# Redesigning a helical minibinder against a bacterial monooxygenase

Our target is an antibiotic biosynthesis monooxygenase from Microbacteriaceae, and our binder is a helical protein of 63 residues.

The target: MTTEHLIVVAIATAQAGREAELKSRLEGVATASWDEPGVVSYAVHDLRDAPGSFMMVEVYASQKAFDAHLETPHVTALIADLGSLVEGELVVHQGVATDFSHGPKGVL

The starting binder: MVEAELERVYREIERLVEESPRPSPNAAHALRQARIVMRKMPGDPEAHASFLRYMRRVLRRAR

Folding the sequences together gives this model.
């Protein structure tokens, strides 16, 4: 594999009383993201130790694919509502696989 | 104006990120989100006001 997948881990915590709404919105973003050719996967998780917080594990074919994802209507609609839906700030980290010989269980 | 205030908060976060030897990835990502909001939603005061509340939290954390 000569092109590195970009992994994004994001955690969003709902404003009090907006937990179901944030979850539904994130699931809507995931569903729409599956139609993007550059999205390898987009998965929404409940955060087990913090009810009302959600963890997204996202895999993009490239940096350009992630750049394009951020410009989509489904993402920009969510971004515009962050102040009312999310408590605190989004936690966002981006990573690529380390350069050792990954086996099939080490590849996202 | 909400747009002018969003721009002011954006510039302050940008300055803090640029001056930091280890800038917060959350702050850097928020700057990117702000550029998208300002470019794709010009003249939408509700979107700007909602996002400004978020950006103020980012700024508070970055200080």
């Amino acid at each position: 594999m000569t092109t590195e997948h970009l992994i994004v881990v994001a955690i969003a915590t709902a404003q009090a009383g907006r937990e179901a709404e944030l979850k539904s919105r994130l699931e809507g973003v995931a569903t729409a993201s599956w139609d993007e050719p550059g999205v390898v996967s987009y998965a929404v998780h409940d955060l087990r130790d913090a009810p009302g917080s959600f963890m997204m594990v996202e895999v993009y074919a490239s940096q350009k694919a992630f750049d394009a994802h951020l410009e989509t209507p489904h993402v920009t609609a969510l971004i515009a509502d962050l102040g009312s839906l999310v408590e605190g700030e989004l936690v966002v980290h981006q990573g690529v696989a380390t350069d050792f010989s990954h086996g099939p269980k080490g590849v996202l | 104006m909400v747009e002018a205030e969003l721009e002011r908060v954006y510039r302050e976060i940008e300055r803090l990120v640029e001056e930091s030897p280890r800038p917060s990835p959350n702050a850097a990502h928020a700057l990117r989100q702000a550029r998208i909001v300002m470019r794709k939603m010009p003249g939408d005061p509700e979107a700007h006001a909602s996002f400004l509340r978020y950006m103020r939290r980012v700024l508070r954390r970055a200080r």

The site combines a helical stretch of the target, a loop and a strand. Its Leu70, Ile79, Ala80 and Leu82 offer nonpolar surface, Asp67, Glu71, Asp81 and Glu89 supply negative charge, and the backbone around Gly83 is open to hydrogen bonding. The binder meets all this with its second and third helices and the loop between them.

Every structure and binding change we discuss is a computational prediction, not an observation. Each round starts from the best design so far, and substitutions are always in the binder.

## Round 1: S50K

For the S50K variant, the predicted strength of binding persists. Ser50, on the third helix, hydrogen-bonds to the backbone of the target's Ala80. Lysine trades that for a salt bridge with Asp81, while the binder's Ile36 loses touch with the target's Glu71. The exchange seems to be even, and we keep serine.

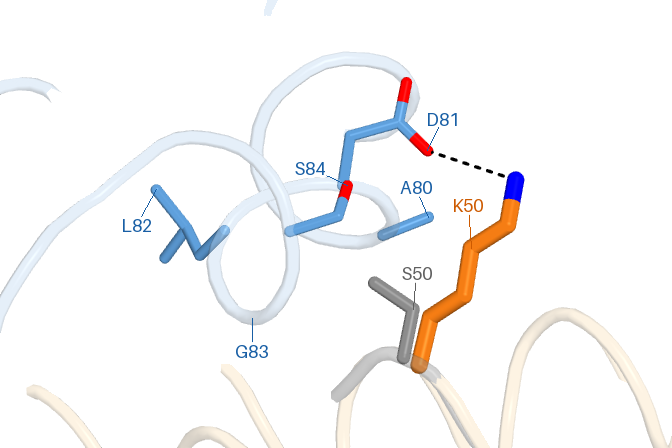
S50K near the target's Ala80, Asp81 and Gly83, with the old side chain gray, the new one orange and target residues blue. Throughout, dashed lines are the polar contacts of just the one model drawn; some don't hold up in repeat predictions, and the text doesn't count them.

## Round 2: A47I and R57M

Once A47I and R57M are in the sequence, predicted affinity is much lower. Both sit on the third helix, where Ala47 grazes the target's Ala80 and Arg57 hydrogen-bonds to the backbone of Gly83, Val86 and Gly88. The variant has no reliable docked arrangement, so we cannot read its contacts or divide the blame.

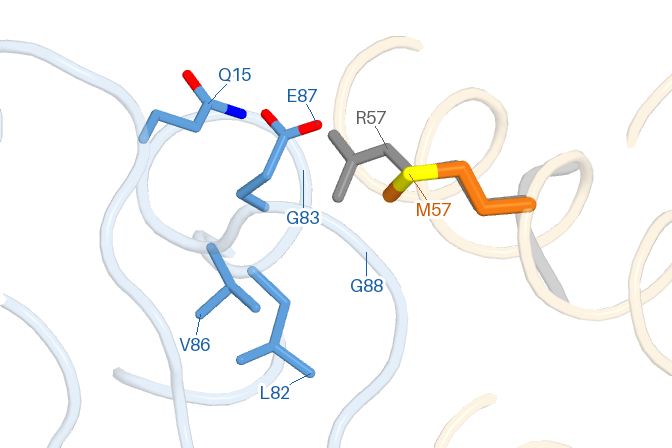
R57M beside the target's Gly83, Val86 and Gly88.

## Round 3: I36K

In terms of predicted binding, I36K is a large step backward from the best design so far. Ile36, on the second helix, rests against the target's Leu70, Glu71 and Thr76. Lysine might seem a good partner for Glu71, yet no convincing complex emerges. Perhaps this spot needs a compact, branched, nonpolar side chain.

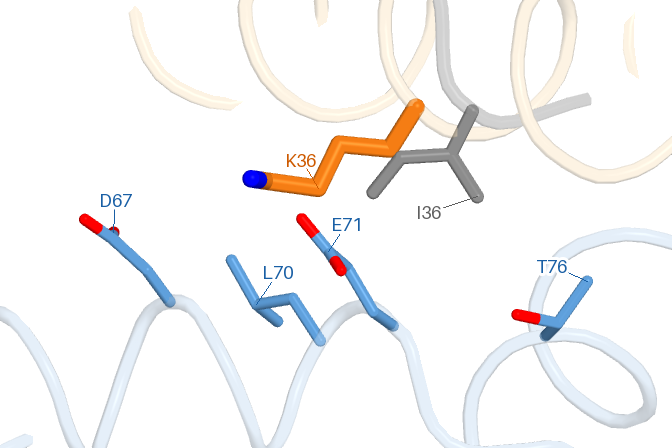
I36K among the target's Leu70, Glu71 and Thr76.

## Round 4: R57G

The predicted consequence of R57G is weakened binding. Arginine packs against the target's Gly88 and bonds to the nearby backbone, whereas glycine makes no lasting contact. A new bond from the binder's Ser50 to the target's Gly83 backbone does not compensate. The cost may come from lost packing, or from glycine loosening the helix.

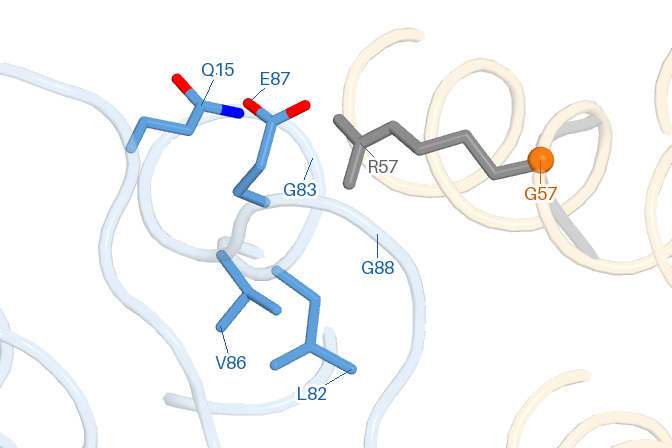
R57G facing the target's Gly83, Val86 and Gly88.

## Round 5: V37F

The binder with V37F is a stronger predicted hit than the best design so far. Val37, on the second helix, only brushes the target's Ile79. Phenylalanine lies against both Ile79 and Ala80, and the binder's Ser50 gains a bond to the Gly83 backbone. Covering that nonpolar patch apparently outweighs some packing lost at the target's Thr76 and Val91. We carry V37F forward.

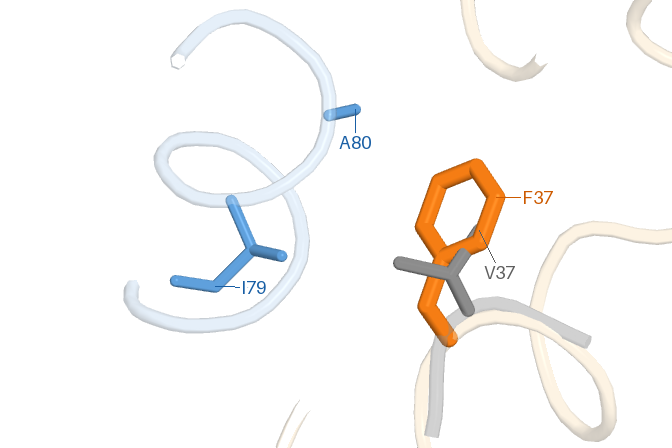
V37F next to the target's Ile79 and Ala80.

## Round 6: R53H

For the R53H variant, the predicted strength of binding shrinks. Arg53, on the third helix, scarcely reaches the target's Gly83 and Ser84, while histidine packs against Gly83. So we gain a contact and still lose ground, which the contacts do not explain. Arginine stays.

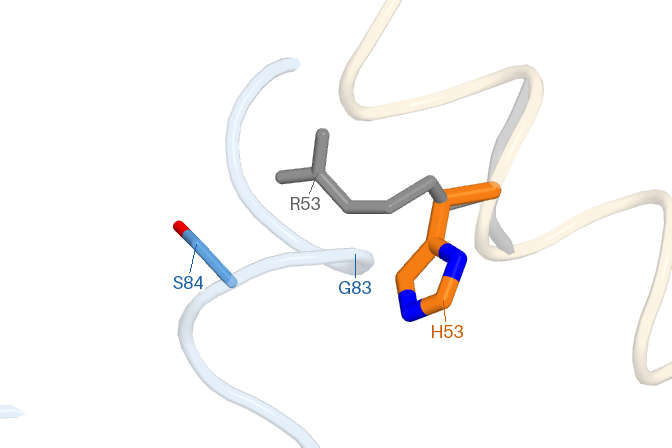
R53H near the target's Gly83 and Ser84.

## Round 7: S50N

Once S50N is in the sequence, predicted affinity is higher. Serine by now bonds to the target backbone at Ala80, Gly83 and Ser84. Asparagine gives up Ala80 but keeps the others, adds a bond to the Ser84 side chain, and packs against Asp81 and Gly83. Its amide, which both donates and accepts hydrogen bonds, seems well matched to this polar surface. The binder's Phe37 slips off the target's Ile79, but we keep S50N.

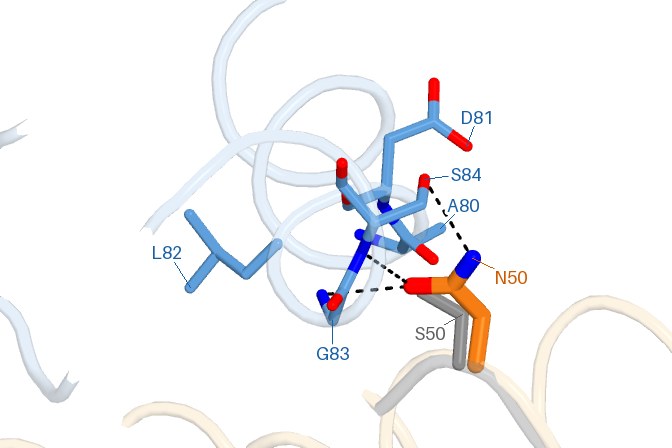
S50N beside the target's Asp81, Gly83 and Ser84.

## Round 8: M41Q and A47M

In terms of predicted binding, M41Q with A47M is a step backward from the best design so far. Met41, in the binder's loop, lightly touches the target's Thr76 and Ala80, and glutamine holds neither. Met47 packs on Ala80 where alanine only grazed it, but the binder's Asn50 loses its hold on Asp81 and Gly83. Either substitution could be responsible, and we take neither.

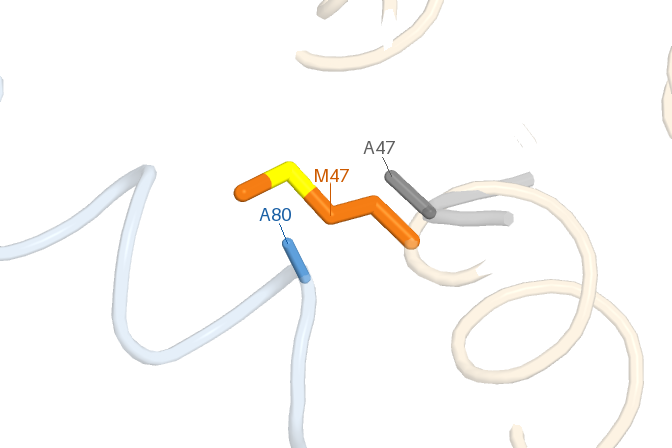
A47M next to the target's Ala80.

## Round 9: I36M

The predicted consequence of I36M is greatly weakened binding. Methionine packs on the target's Leu70 and Glu71 just as isoleucine does, and the binder's Phe37 even regains Ile79. But its neighbor Lys40 loses both its salt bridge to the target's Glu71 and its bond to that residue's backbone. With lysine and methionine both faring badly at position 36, isoleucine's shape probably matters beyond its being nonpolar.

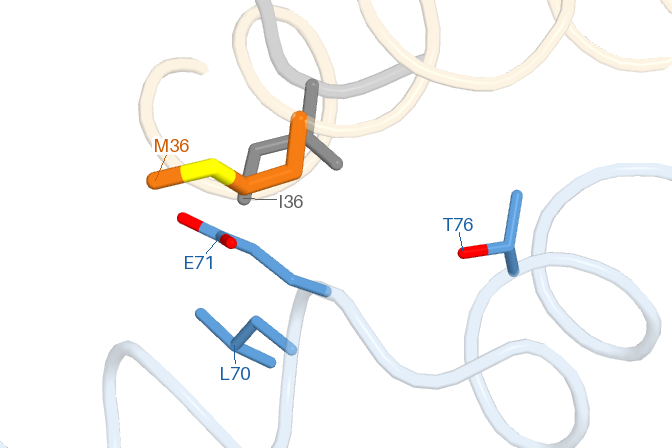
I36M among the target's Leu70, Glu71 and Thr76.

## Round 10: Q33L and M41Y

The binder with Q33L and M41Y is a stronger predicted hit than the best design so far. On the second helix, leucine takes over glutamine's packing on the target's Ile79, a closer chemical match. In the loop, tyrosine turns methionine's glancing touch into packing on Thr76 and Ala80, plus a bond to the Thr76 backbone.

Elsewhere, the binder's Phe37 regains Ile79, its Asn26 swaps a Leu90 backbone bond for packing on Val91, and its Lys40 stops packing on Glu71. We cannot apportion the credit, and both substitutions go forward.

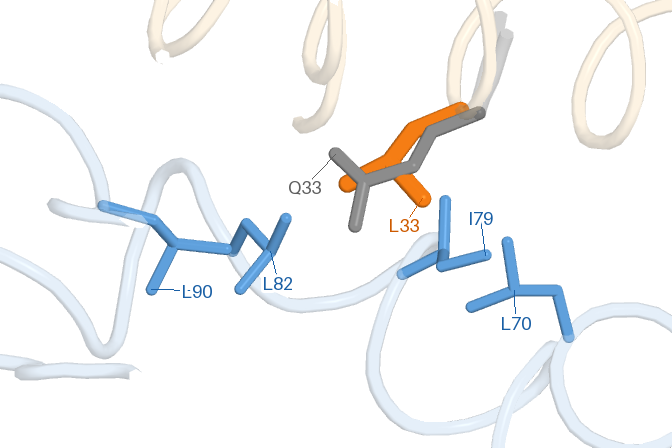
Q33L near the target's Leu70, Ile79, Leu82 and Leu90.

## Round 11: N26D

For the N26D variant, the predicted strength of binding shrinks. Asn26, early in the second helix, hydrogen-bonds to the target's Glu89 and packs against Glu89 and Val91. Aspartate retains only a bond to the Val92 backbone and brings a negative charge close to Glu89. Repulsion is the likely cost, so asparagine stays.

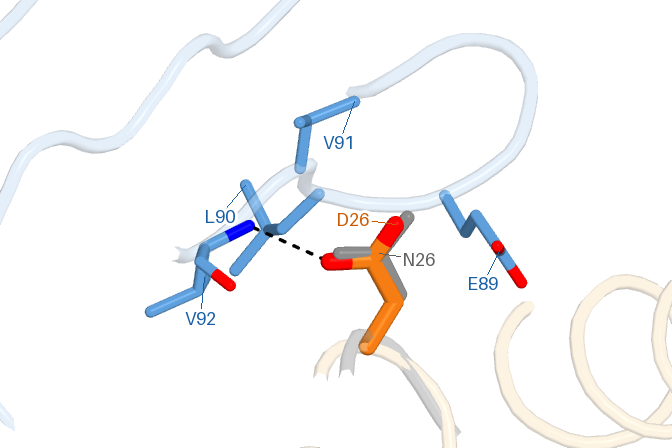
N26D beside the target's Glu89, Val91 and Val92.

## Round 12: P25S and A62L

Once P25S and A62L are in the sequence, predicted affinity is essentially unchanged. Pro25, on the second helix, skims the target's Val92 and His93, while serine bonds to the Val92 backbone and to His93. Position 62, on the third helix, makes no steady contact either way. The new bonds may be too exposed to water to add much, and we adopt neither substitution.

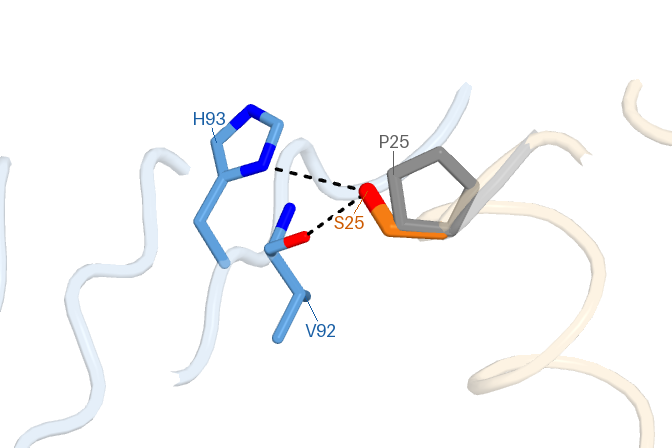
P25S next to the target's Val92 and His93.

## Round 13: Y41P

In terms of predicted binding, Y41P is a large step backward from the best design so far. Proline loses all of tyrosine's contacts with the target's Thr76 and Ala80. The damage spreads: the binder's Lys40 leaves Thr76, and its Asn50 loses Asp81 and the Gly83 backbone bond. Tyrosine may steady this whole region, though proline could also distort the loop.

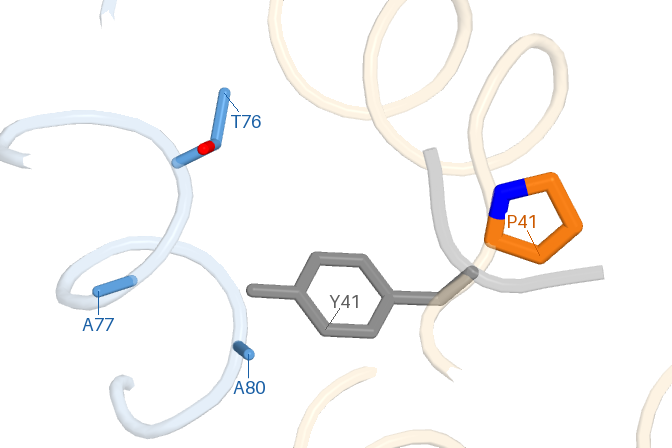
Y41P near the target's Thr76, Ala77 and Ala80.

## Round 14: R57N

The predicted consequence of R57N is preserved binding. Asparagine gives up arginine's bonds to the target backbone at Leu82, Gly83, Val86 and Gly88, retaining just the packing on Gly88. Set that beside glycine, which loses the packing too, and those bonds look less important than having a side chain against the loop. Without a gain, Arg57 stays.

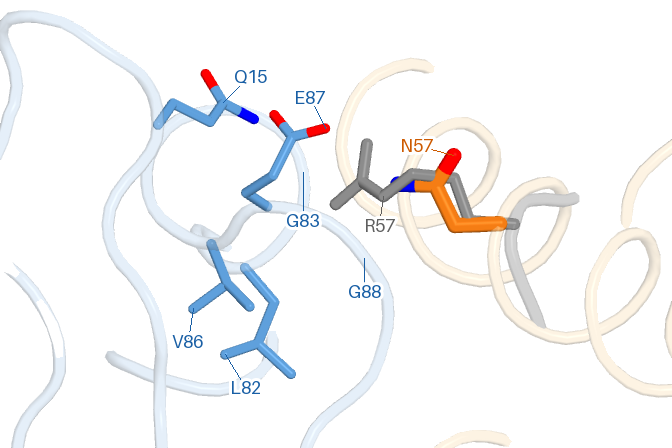
R57N facing the target's Leu82, Gly83, Val86 and Gly88.

## Round 15: F37L

The binder with F37L is predicted to be a hit comparable to the best design so far. Leucine covers the target's Ile79 and Ala80 as phenylalanine does. This suggests that position 37 needs more nonpolar reach than valine offers, with the ring optional. We stay with phenylalanine.

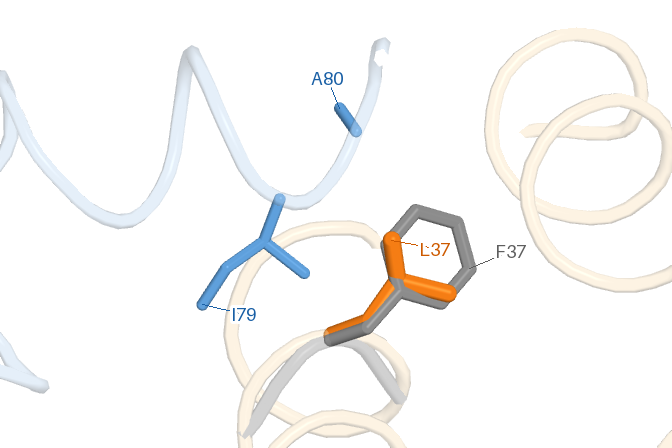
F37L against the target's Ile79 and Ala80.

## Round 16: F51I

For the F51I variant, the predicted strength of binding shrinks sharply. Phe51, on the third helix, packs on the target's Ile79, whereas isoleucine touches Leu82 instead. The binder's Lys40 and Arg53 pick up packing on Glu71 and Gly83, to no avail. Here the ring's size and shape seem important for covering Ile79, so it stays.

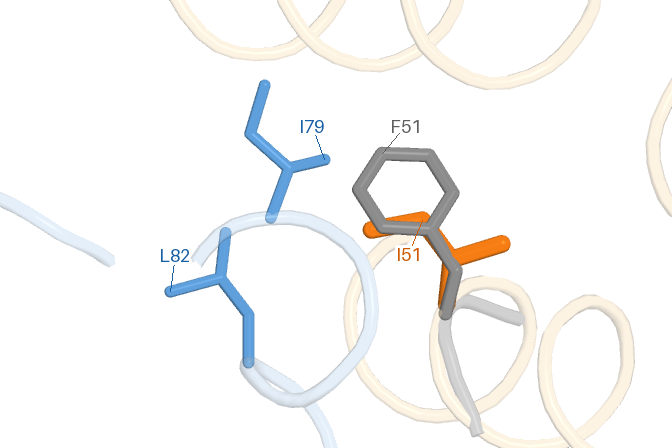
F51I near the target's Ile79 and Leu82.

## Round 17: V58F

Once V58F is in the sequence, predicted affinity is lower. Val58, on the third helix, hardly meets the target's Glu89, while phenylalanine presses against it. A greasy ring may shield that carboxylate from water without giving it a partner. We keep valine.

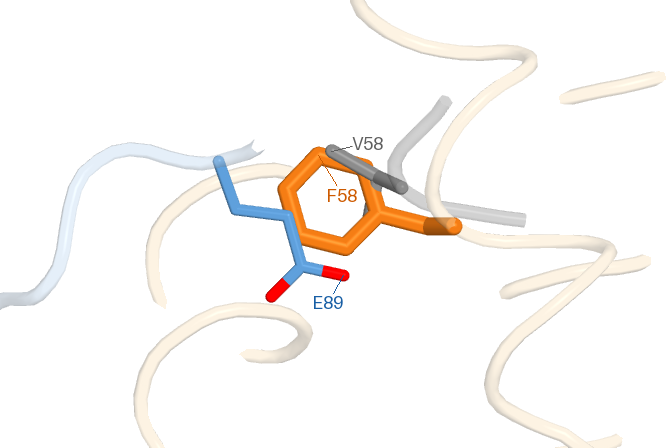
V58F beside the target's Glu89.

## Round 18: Y41Q and R57N

In terms of predicted binding, Y41Q with R57N is a step backward from the best design so far. Asn57 again keeps only the packing on the target's Gly88. Gln41 loses tyrosine's hold on Thr76 and Ala80, and the binder's Asn50 comes away from Asp81 and Gly83. Since R57N alone is neutral, losing tyrosine is the likely cause.

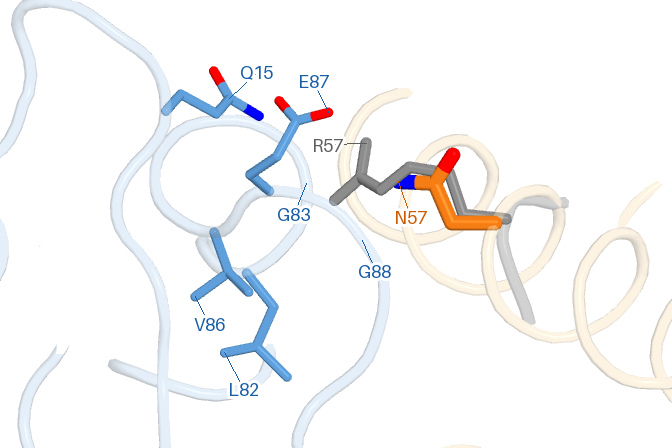
R57N near the target's Gly83, Val86 and Gly88.

## Round 19: Y41D and R57L

The predicted consequence of Y41D with R57L is greatly weakened binding. Asp41 makes no stable contact, and Leu57 packs on the target's Gly88 without arginine's hydrogen bonds. The binder's Asn50 loses its side-chain contacts with Asp81 and Gly83, although its backbone and Arg53 now engage Gly83. The pattern resembles the other tyrosine replacements, but we cannot separate the two substitutions, and both are dropped.

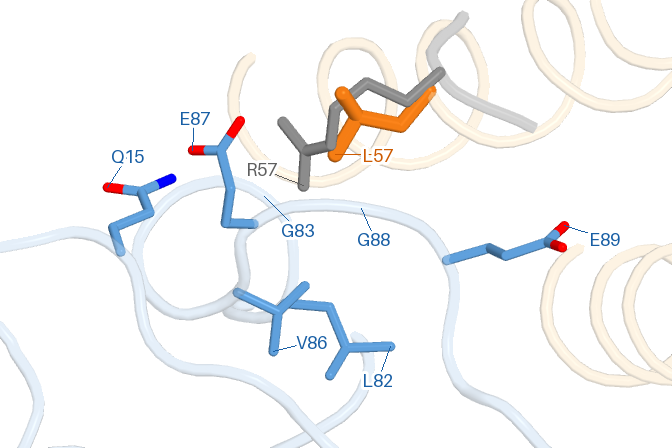
R57L facing the target's Gly83, Gly88 and Glu89.

## What this target wants from a binder

The best design overall comes from round 10 and carries Q33L, V37F, M41Y and S50N. It is predicted to bind far better than the start, with a confidently modelled interface.

Its sequence: MVEAELERVYREIERLVEESPRPSPNAAHALRLARIFMRKYPGDPEAHANFLRYMRRVLRRAR

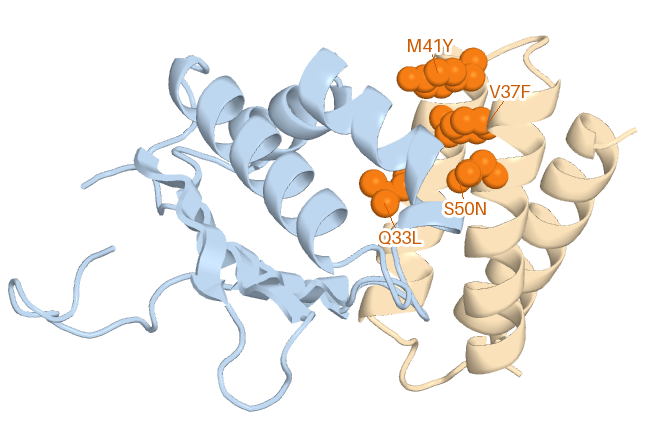
The final complex, with the target pale blue, the binder pale orange and side chains that differ from the start as orange spheres.

The predictions favor nonpolar cover over the target's Ile79 and Ala80, from phenylalanine at binder position 51 and phenylalanine or leucine at 37. Leu33 joins them, though it is never tested alone. Beside this patch, they favor isoleucine at 36 against Leu70 and tyrosine at 41 against Thr76 and Ala80.

Around the edge, they favor polar side chains: asparagine at 50 for the target's Gly83 and Ser84, asparagine at 26 for Glu89, and arginine or asparagine at 57 against Gly88. The binder's Arg32, Arg39 and Lys40 form salt bridges with the target's Asp67 and Glu71, and its Tyr54 lies on Leu82, Glu89 and Leu90, but no round varies them.

The predictions argue against long, flexible side chains at binder position 36, isoleucine at 51, histidine at 53 and glycine at 57. They also disfavor giving up Tyr41, or placing a negative charge at 26 or a bulky ring at 58, both next to the target's Glu89.